# Shaping an antibody to a gamma-butyrobetaine hydroxylase-like domain

A tyrosine, with its broad ring and hydrogen-bonding hydroxyl, marks this site on a gamma-butyrobetaine hydroxylase-like domain-containing protein from Ferrovibrio sp. The binder is an antibody Fv. Every structure and outcome here is computed, and none is measured.

Target sequence: MLLAMAAAAVQPDFSGADAPDEIILGDDGRRLELRFPDDAGLAVDADTLRAACRCAWCTKAKVEGAFPGGFSGLRITQIRPIGTYAVNLHFSDGHDRGVFPWSYLRQIAAPGG

Starting binder: VH: EVQLVESGGGLVQPGGSLRLSCAASGFDVDDYFIHWVRQAPGKGLEWVGWILASFGETDYADSVKGRFTISADTSKNTAYLQMNSLRAEDTAVYYCAREFQGLDYWGQGTLVTVSS VL: DIQMTQSPSSLSASVGDRVTITCRASQDIKNWLAWYQQKPGKAPKLLIYSASSLQSGVPSRFSGSGSGTDFTLTISSLQPEDFATYYCQQSYSLPLTFGQGTKVEIK

Predicted starting complex, target first:
């Protein structure tokens, strides 16, 4: 029941960060839906978010050529806010180190992004 | 175990520069917001700024913008505070702290004294 | 900037007393409020995050309550090791801001 938490909390203006009005977990955690004040709504599947993780372990794996070529069937199991400027996402594969600033989430969710 | 250790504090003249280090162990600095917080002698806590190293994002308090720069070297698992154009009011103990839920781990602090 | 105002600025209490410290935000910060304990010569230590969540390893005599603009830290039975200065801090918006501190002295 994390559906409205970010939207209720997230209208402070800090340094060009654009917080969403709503963060919704759809499709049994397989999809993150974002609603920003200026957008119709954006959606990103959990597999795409997992692939976009920039934590130290994922970054090292990408540099060393050991990062998986793709992910399939993942769910987001927890969204943990970090202040009003980012979220930490936990995935069903046990990966829980990823931090996703709002600007990064918008970038990942944008068409062509 | 999670640990943060500040170093690089000392005495500096007004207008001078100093670089502080925040060496982390037990976690990767890339995975967390790292904050700098200072405390002038006998005073309360003042937020200085933060970095999220994996994204190269930073932000600063107005009192230090344009003079202080926060950076990180992920190969050394260390964050830095570069302080330029120092003023007497910058005299404080400088702490680095990790943010997870709240500022859950702090270093011991390093003293910066700005005096003629 | 969001101003955080603590009350009282200092207090004296006996071991076993119930101690209450308040923190008021200059605007609604929902539950984005943390409490820290700082002993002389030491770094602050996180006690409470998200207004009421107890940090791991912190004794259960500490509790936090409130939302919006008015928050309270309670020590249900004061112990000798609780002599310290306590700070509230909001993380609702940047810049992060702290209250001015409340010094608790054991009588």
């Amino acid at each position: 029941m994390l559906l409205a938490m970010a939207a209720a909390a997230v209208q402070p203006d800090f340094s060009g960060a654009d917080a969403p009005d709503e963060i919704i977990l759809g499709d049994d955690g397989r999809r993150l839906e974002l609603r920003f004040p200026d957008d119709a709504g954006l959606a990103v599947d959990a597999d795409t978010l997992r692939a976009a993780c920039r934590c130290a372990w994922c970054t090292k794996a990408k540099v060393e050529g050991a990062f998986p070529g793709g992910f399939s069937g993942l769910r987001i199991t927890q969204i943990r806010p970090i202040g009003t400027y980012a979220v930490n996402l936990h995935f069903s594969d046990g990966h829980d180190r990823g931090v996703f600033p709002w600007s990064y989430l918008r970038q990942i969710a944008a068409p062509g992004g | 175990e999670v640990q943060l250790v500040e170093s690089g504090g000392g005495l500096v003249q007004p207008g001078g520069s100093l670089r502080l280090s925040c060496a982390a162990s037990g976690f990767d600095v890339d995975d967390y917001f790292i904050h700098w917080v200072r405390q002038a002698p006998g005073k309360g806590l003042e937020w200085v700024g933060w970095i999220l190293a994996s994204f190269g994002e930073t932000d600063y308090a107005d009192s230090v913008k344009g003079r202080f720069t926060i950076s990180a070297d992920t190969s050394k698992n260390t964050a830095y505070l570069q302080m330029n154009s120092l003023r007497a009011e910058d005299t404080a103990v400088y702490y680095c702290a990790r943010e997870f839920q709240g500022l859950d781990y702090w270093g011991q602090g390093t003293l910066v004294t700005v005096s003629s | 900037d969001i101003q955080m105002t603590q009350s009282p600025s200092s207090l004296s209490a006996s071991v076993g007393d119930r101690v209450t410290i308040t923190c008021r935000a200059s605007q609604d910060i929902k539950n984005w409020l943390a409490w820290y304990q700082q002993k002389p010569g030491k770094a602050p230590k996180l006690l409470i995050y998200s207004a009421s969540s107890l940090q791991s390893g912190v004794p259960s005599r500490f509790s936090g309550s409130g939302s919006g603009t008015d928050f309270t830290l309670t020590i249900s039975s004061l112990q000798p090791e609780d002599f310290a200065t306590y700070y509230c801090q909001q993380s609702y918006s940047l810049p992060l801001t702290f209250g001015q501190g409340t010094k608790v002295e054991i009588k």

H: and L: mark the binder's heavy and light chains, each numbered sequentially; unprefixed residues belong to the target. Initially, H:E99 hydrogen-bonds to that tyrosine, Y85, while H:D28 and H:D31 form salt bridges with R97. Each trial alters the template, meaning the best design so far, and is compared with it.

## Trial 1: H:S54W

Problem: Is H:S54W predicted to improve or worsen binding?

Solution: Worsen it. The CDR-H2 serine only grazes R54, and the tryptophan cannot be placed reliably, so contacts offer no explanation. The template stays.

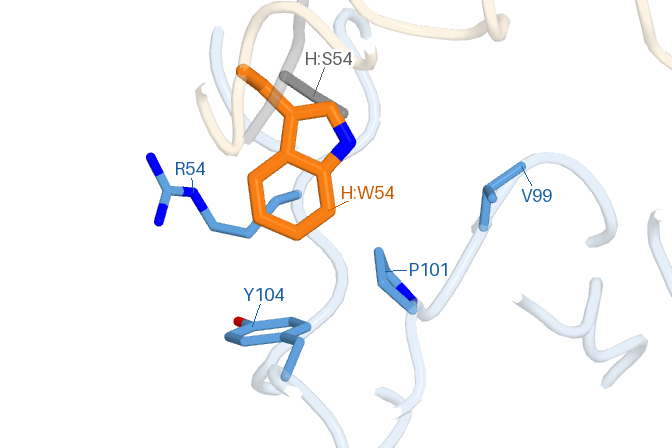
H:S54W near R54, V99, P101 and Y104, with the old side chain gray, the new orange and target residues blue. These views use one predicted model apiece and draw its polar contacts as dashes; the text goes by what most predictions agree on, which may be fewer bonds.

## Trial 2: H:L52F and L:Y92T

Problem: Do H:L52F and L:Y92T weaken predicted binding?

Solution: No, it looks about the same. Phenylalanine covers V99 and P101 as leucine does. L:92 bonds to T84 through its backbone, which threonine can do equally well. Neither substitution is kept.

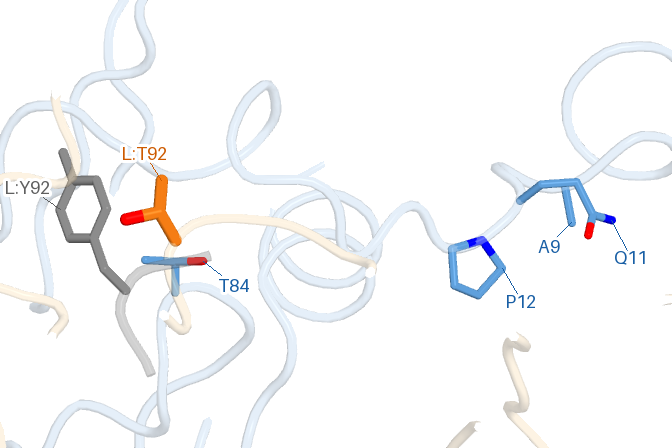
L:Y92T near A9, Q11, P12 and T84.

## Trial 3: H:F55V and H:E99H

Problem: True or false: H:F55V with H:E99H changes predicted binding very little.

Solution: False; it deteriorates. Valine still meets R54, P101 and Y104, but has less surface to offer. In CDR-H3, histidine keeps the hydrogen bond to Y85 yet stops nestling against it. Either change could be responsible, and both are dropped.

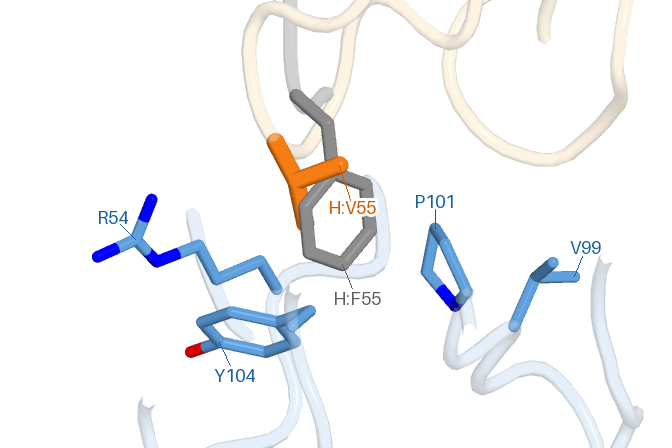
H:F55V near R54, V99, P101 and Y104.

## Trial 4: H:D31I

Problem: After H:D31I, how well is the antibody expected to bind?

Solution: Probably better than before. This CDR-H1 position gives up its C55 contact, its hydrogen bond to the A56 backbone and its R97 salt bridge, and isoleucine lies against R97 and V99. The pose shifts: H:D30 takes over both polar roles, and H:Y32 hydrogen-bonds to R80. The gain plausibly comes from adding hydrophobic contact while a neighbour supplies the charge. This becomes the template.

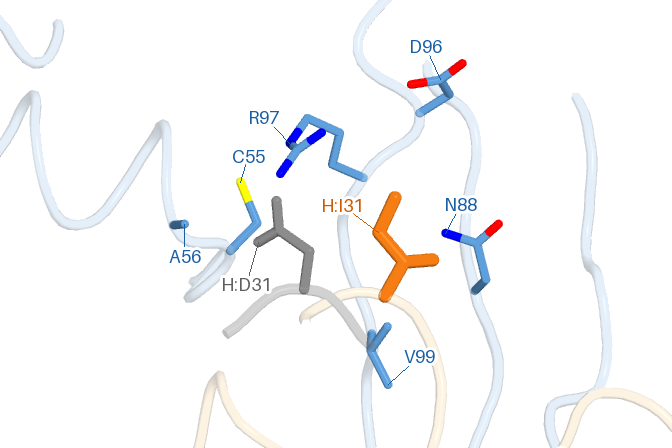
H:D31I near C55, A56, R97 and V99.

## Trial 5: H:I31D and L:S91L

Problem: What consequence do H:I31D and L:S91L have for modelled binding?

Solution: It becomes much weaker. Aspartate reclaims A56 and R97 from H:D30, the pose shifts, and both the V99 contact and the H:Y32 bond to R80 vanish. In CDR-L3, leucine loses serine's backbone bond to T84 and only brushes G83 and T84. Undoing the previous gain likely explains part of the drop, and leucine may add to it. The template stands.

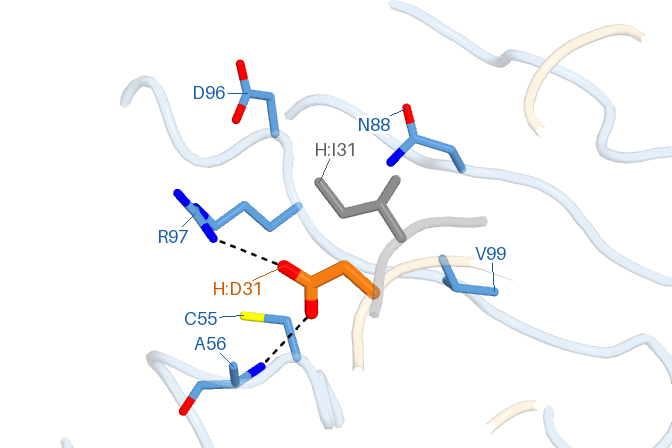
H:I31D near C55, A56, R97 and V99.

## Trial 6: H:D28E and H:I31D

Problem: Does the version with H:D28E and H:I31D have better predicted binding than the template?

Solution: No, it declines. The longer acid at H:28 leaves R97 for A56. Aspartate at H:31 again pairs with R97 in a shifted pose, at the expense of the bonds from H:D30 and H:Y32. Glutamate's own effect is unclear, and neither substitution is kept.

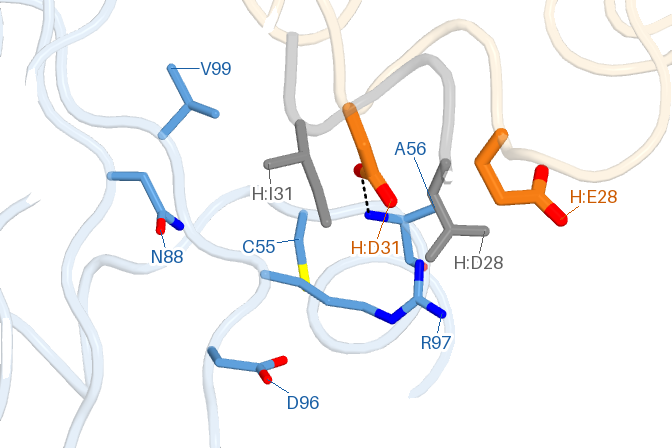
H:D28E and H:I31D near C55, A56, R97 and V99.

## Trial 7: H:E57R and L:W32E

Problem: Should H:E57R with L:W32E improve or worsen modelled binding?

Solution: Worsen it greatly. Arginine retains glutamate's F14 contact and hydrogen-bonds to the backbone of P12, while L:32 still touches T84. These contacts do not explain the drop, though reversing one charge and replacing a large ring with another charge could each be costly. Both are discarded.

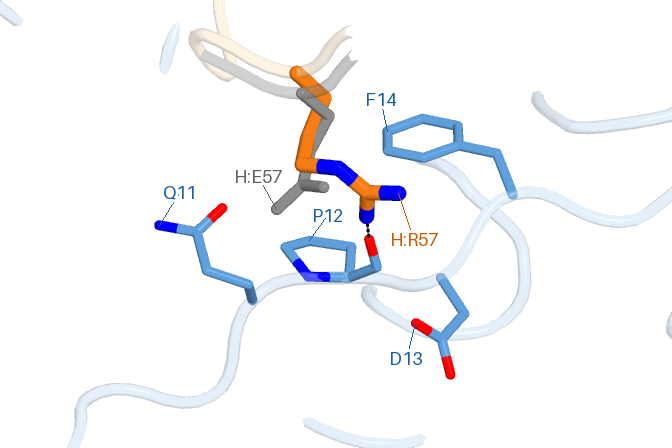
H:E57R near Q11, P12, D13 and F14.

## Trial 8: L:W32M and L:Y92M

Problem: Do L:W32M and L:Y92M weaken predicted binding?

Solution: No, they strengthen it. In CDR-L1, methionine keeps tryptophan's T84 contact and also reaches G16. At L:92, methionine preserves the backbone bonds to S15 and G16 and the contact with G16 and A17 that tyrosine makes in the template. Flexible side chains may fit these small helical residues better than rigid rings, but the credit cannot be divided. Both enter the template.

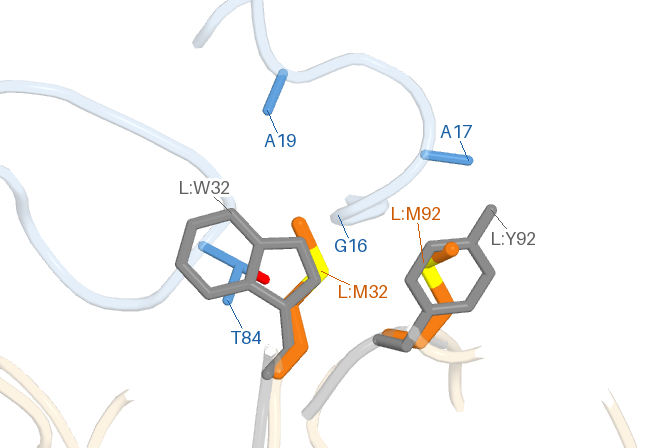
L:W32M and L:Y92M near G16, A17, A19 and T84.

## Trial 9: H:F100I

Problem: True or false: H:F100I leaves predicted binding nearly unchanged.

Solution: False; it deteriorates. The CDR-H3 phenylalanine spreads across R80, P81 and I82, whereas isoleucine retains only the backbone bond to G83. Hydrophobicity alone seems insufficient here without the ring's reach. Phenylalanine stays.

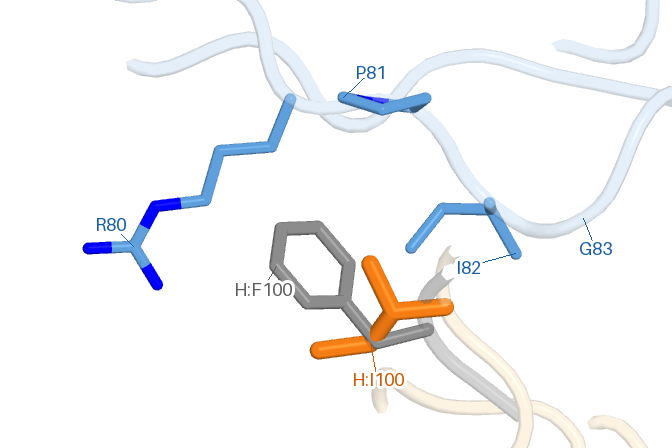
H:F100I near R80, P81, I82 and G83.

## Trial 10: H:I31F

Problem: With H:I31F, how well is the antibody expected to bind?

Solution: Probably less well. The ring stays beside R97 but trades V99 for D96, a poor partner for a nonpolar group. H:D28 also loses its R97 salt bridge and H:D30 its A56 bond, suggesting that the bulk disturbs the loop. Isoleucine stays.

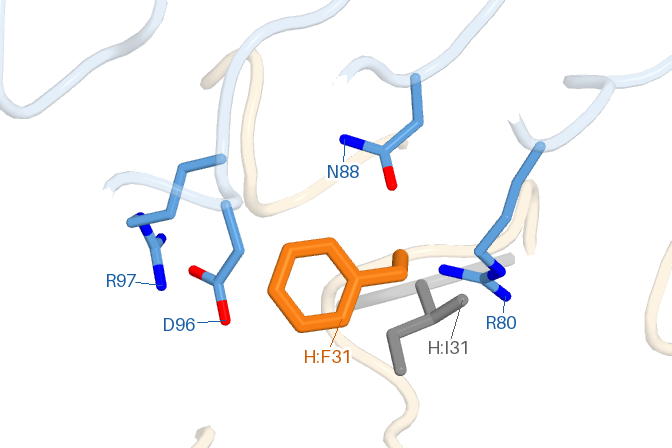
H:I31F near R80, N88, D96 and R97, with the old binder overlaid on the new pose.

## Trial 11: H:Y32W

Problem: What does H:Y32W do to modelled binding?

Solution: Binding becomes weaker. Tryptophan rests against R80 and I82 but lacks tyrosine's hydrogen bond to R80, and H:F100 loses touch with I82. The hydroxyl probably matters more than extra ring surface. The template is unchanged.

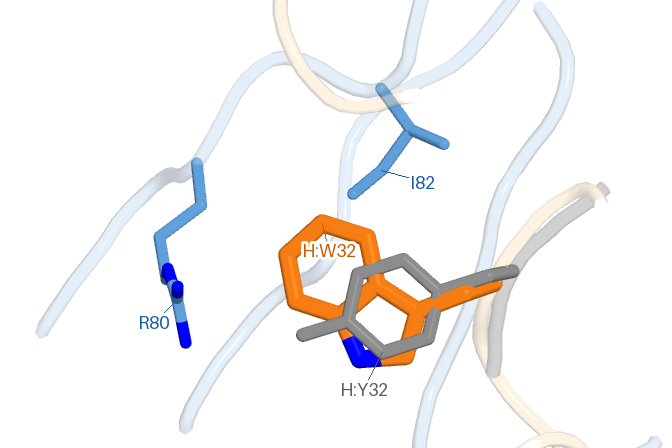
H:Y32W near R80 and I82.

## Trial 12: H:I31K and H:F33V

Problem: Is predicted binding improved in the version with H:I31K and H:F33V?

Solution: No, it declines. Lysine gains a salt bridge with D96 but leaves V99. Phenylalanine at H:33 contacts F14, I82, Y85 and A86, whereas valine hardly reaches I82 and Y85. The new charge pair apparently cannot offset the lost hydrophobic contact. Neither substitution is kept.

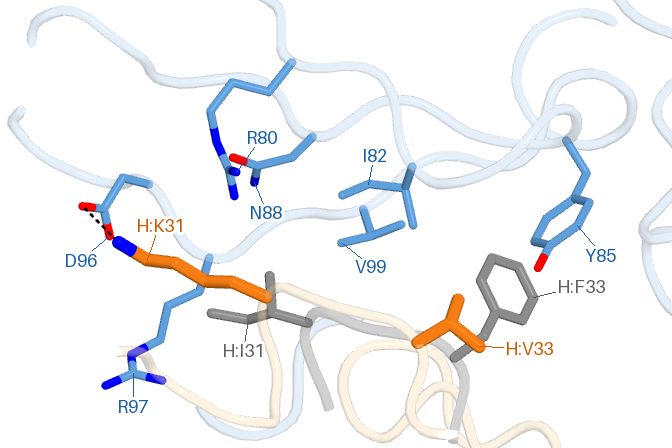
H:I31K and H:F33V near I82, Y85, D96, R97 and V99.

## Trial 13: H:I31Y

Problem: Is H:I31Y expected to help or harm binding?

Solution: Harm it. Tyrosine lies against D96 and R97 and hydrogen-bonds to D96, yet abandons V99. H:D30 loses its A56 bond and H:Y32 its I82 contact. As with phenylalanine, a ring seems to fit poorly, even with a polar partner. The template stands.

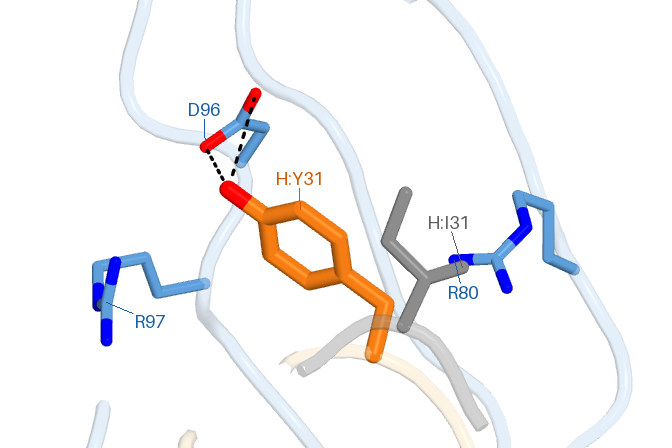
H:I31Y near R80, D96 and R97, with the old binder overlaid on the new pose.

## Trial 14: L:S91T and L:L94M

Problem: Do L:S91T and L:L94M weaken modelled binding?

Solution: No, they strengthen it. Threonine preserves serine's backbone bond to T84. Leucine at L:94 merely skims F14, while the longer methionine settles against Y85, and L:S93 gains a hydrogen bond to S15. Methionine suits aromatic neighbours, which may help, though neither substitution is tested alone. Both join the template.

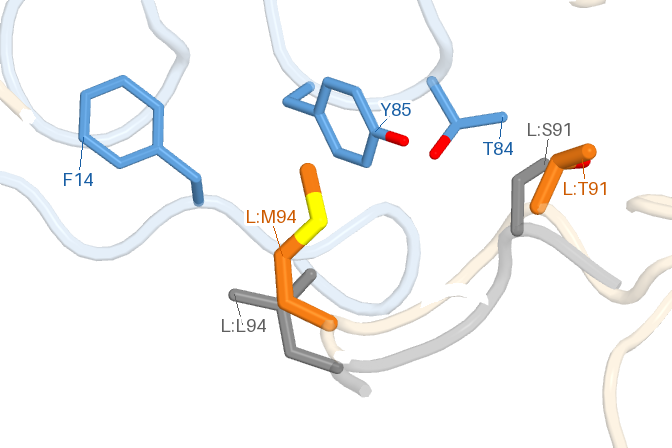
L:S91T and L:L94M near F14, T84 and Y85.

## Trial 15: H:F55L

Problem: True or false: H:F55L has little effect on predicted binding.

Solution: False; it deteriorates. Leucine keeps R54 and P101 but exchanges P12 and Y104 for F14 and V99, while H:F100 loses R80 and I82. A flat ring probably suits this proline and tyrosine surface better than a smaller, branched chain, which also fits the valine result. Phenylalanine stays.

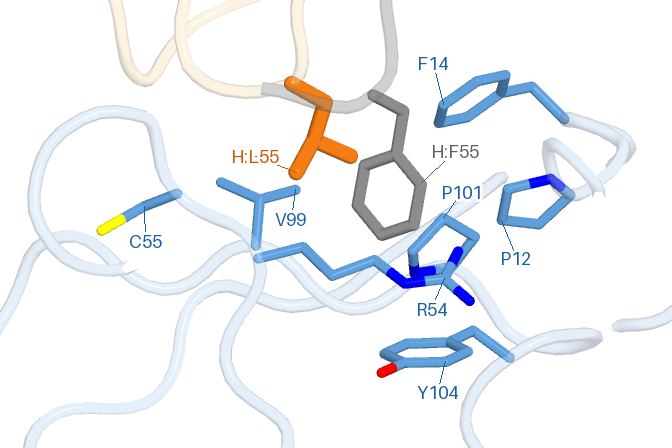
H:F55L near P12, F14, R54, V99, P101 and Y104.

## Trial 16: H:D28E and H:I31W

Problem: After H:D28E and H:I31W, how well is the antibody expected to bind?

Solution: Probably far less well. Glutamate loses the R97 salt bridge and finds no stable partner. Tryptophan leaves V99 and only skirts R80, I82, D96 and R97, while H:Y32 loses R80 and I82. Together they appear to unseat CDR-H1, and both are rejected.

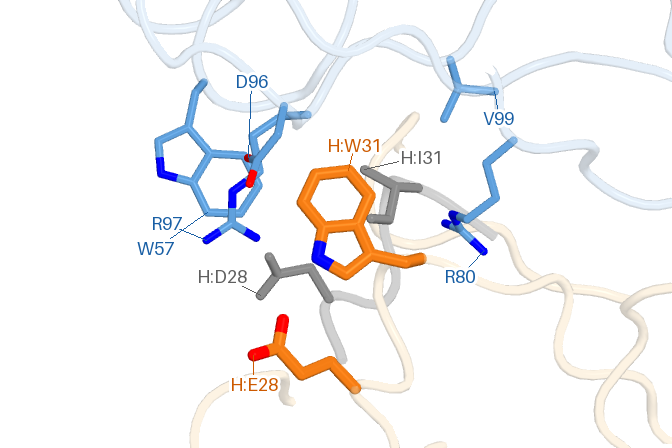
H:D28E and H:I31W near R80, D96, R97 and V99.

## The resulting design

The best design is the template from trial 14, carrying H:D31I, L:W32M, L:S91T, L:Y92M and L:L94M. It is predicted to bind far better than the start, with a confidently modelled interface.

Final binder: VH: EVQLVESGGGLVQPGGSLRLSCAASGFDVDIYFIHWVRQAPGKGLEWVGWILASFGETDYADSVKGRFTISADTSKNTAYLQMNSLRAEDTAVYYCAREFQGLDYWGQGTLVTVSS VL: DIQMTQSPSSLSASVGDRVTITCRASQDIKNMLAWYQQKPGKAPKLLIYSASSLQSGVPSRFSGSGSGTDFTLTISSLQPEDFATYYCQQTMSMPLTFGQGTKVEIK

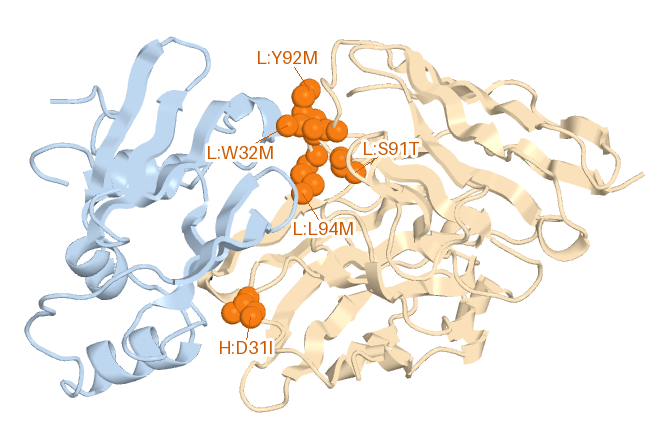
The final complex, with the target pale blue, the binder pale orange and side chains that differ from the start as orange spheres.

## What this target wants

Around R97 and V99, the predictions favor a compact hydrophobic isoleucine at H:31, with aspartates at H:28 and H:30 supplying the salt bridges. Along R80 to Y85, they favor tyrosine at H:32 for its hydrogen bond and phenylalanine at H:100 for its breadth, with H:F33 and H:E99 engaging Y85. Another phenylalanine, H:F55, covers P12, R54, P101 and Y104.

On the light chain, they favor methionines at L:32 and L:92 beside G16, and a small threonine at L:91 bonding to T84 together with methionine at L:94 against Y85. This evidence comes from paired substitutions.

The predictions argue against aromatic rings or aspartate at H:31, tryptophan at H:32 or H:54, and smaller aliphatic side chains at H:55 or H:100. Glutamate at H:28, leucine at L:91 and new charges at H:57 and L:32 are suspect, though tested only in pairs. Here, a new polar bond seldom appears to repay the loss of a well-fitted hydrophobic contact.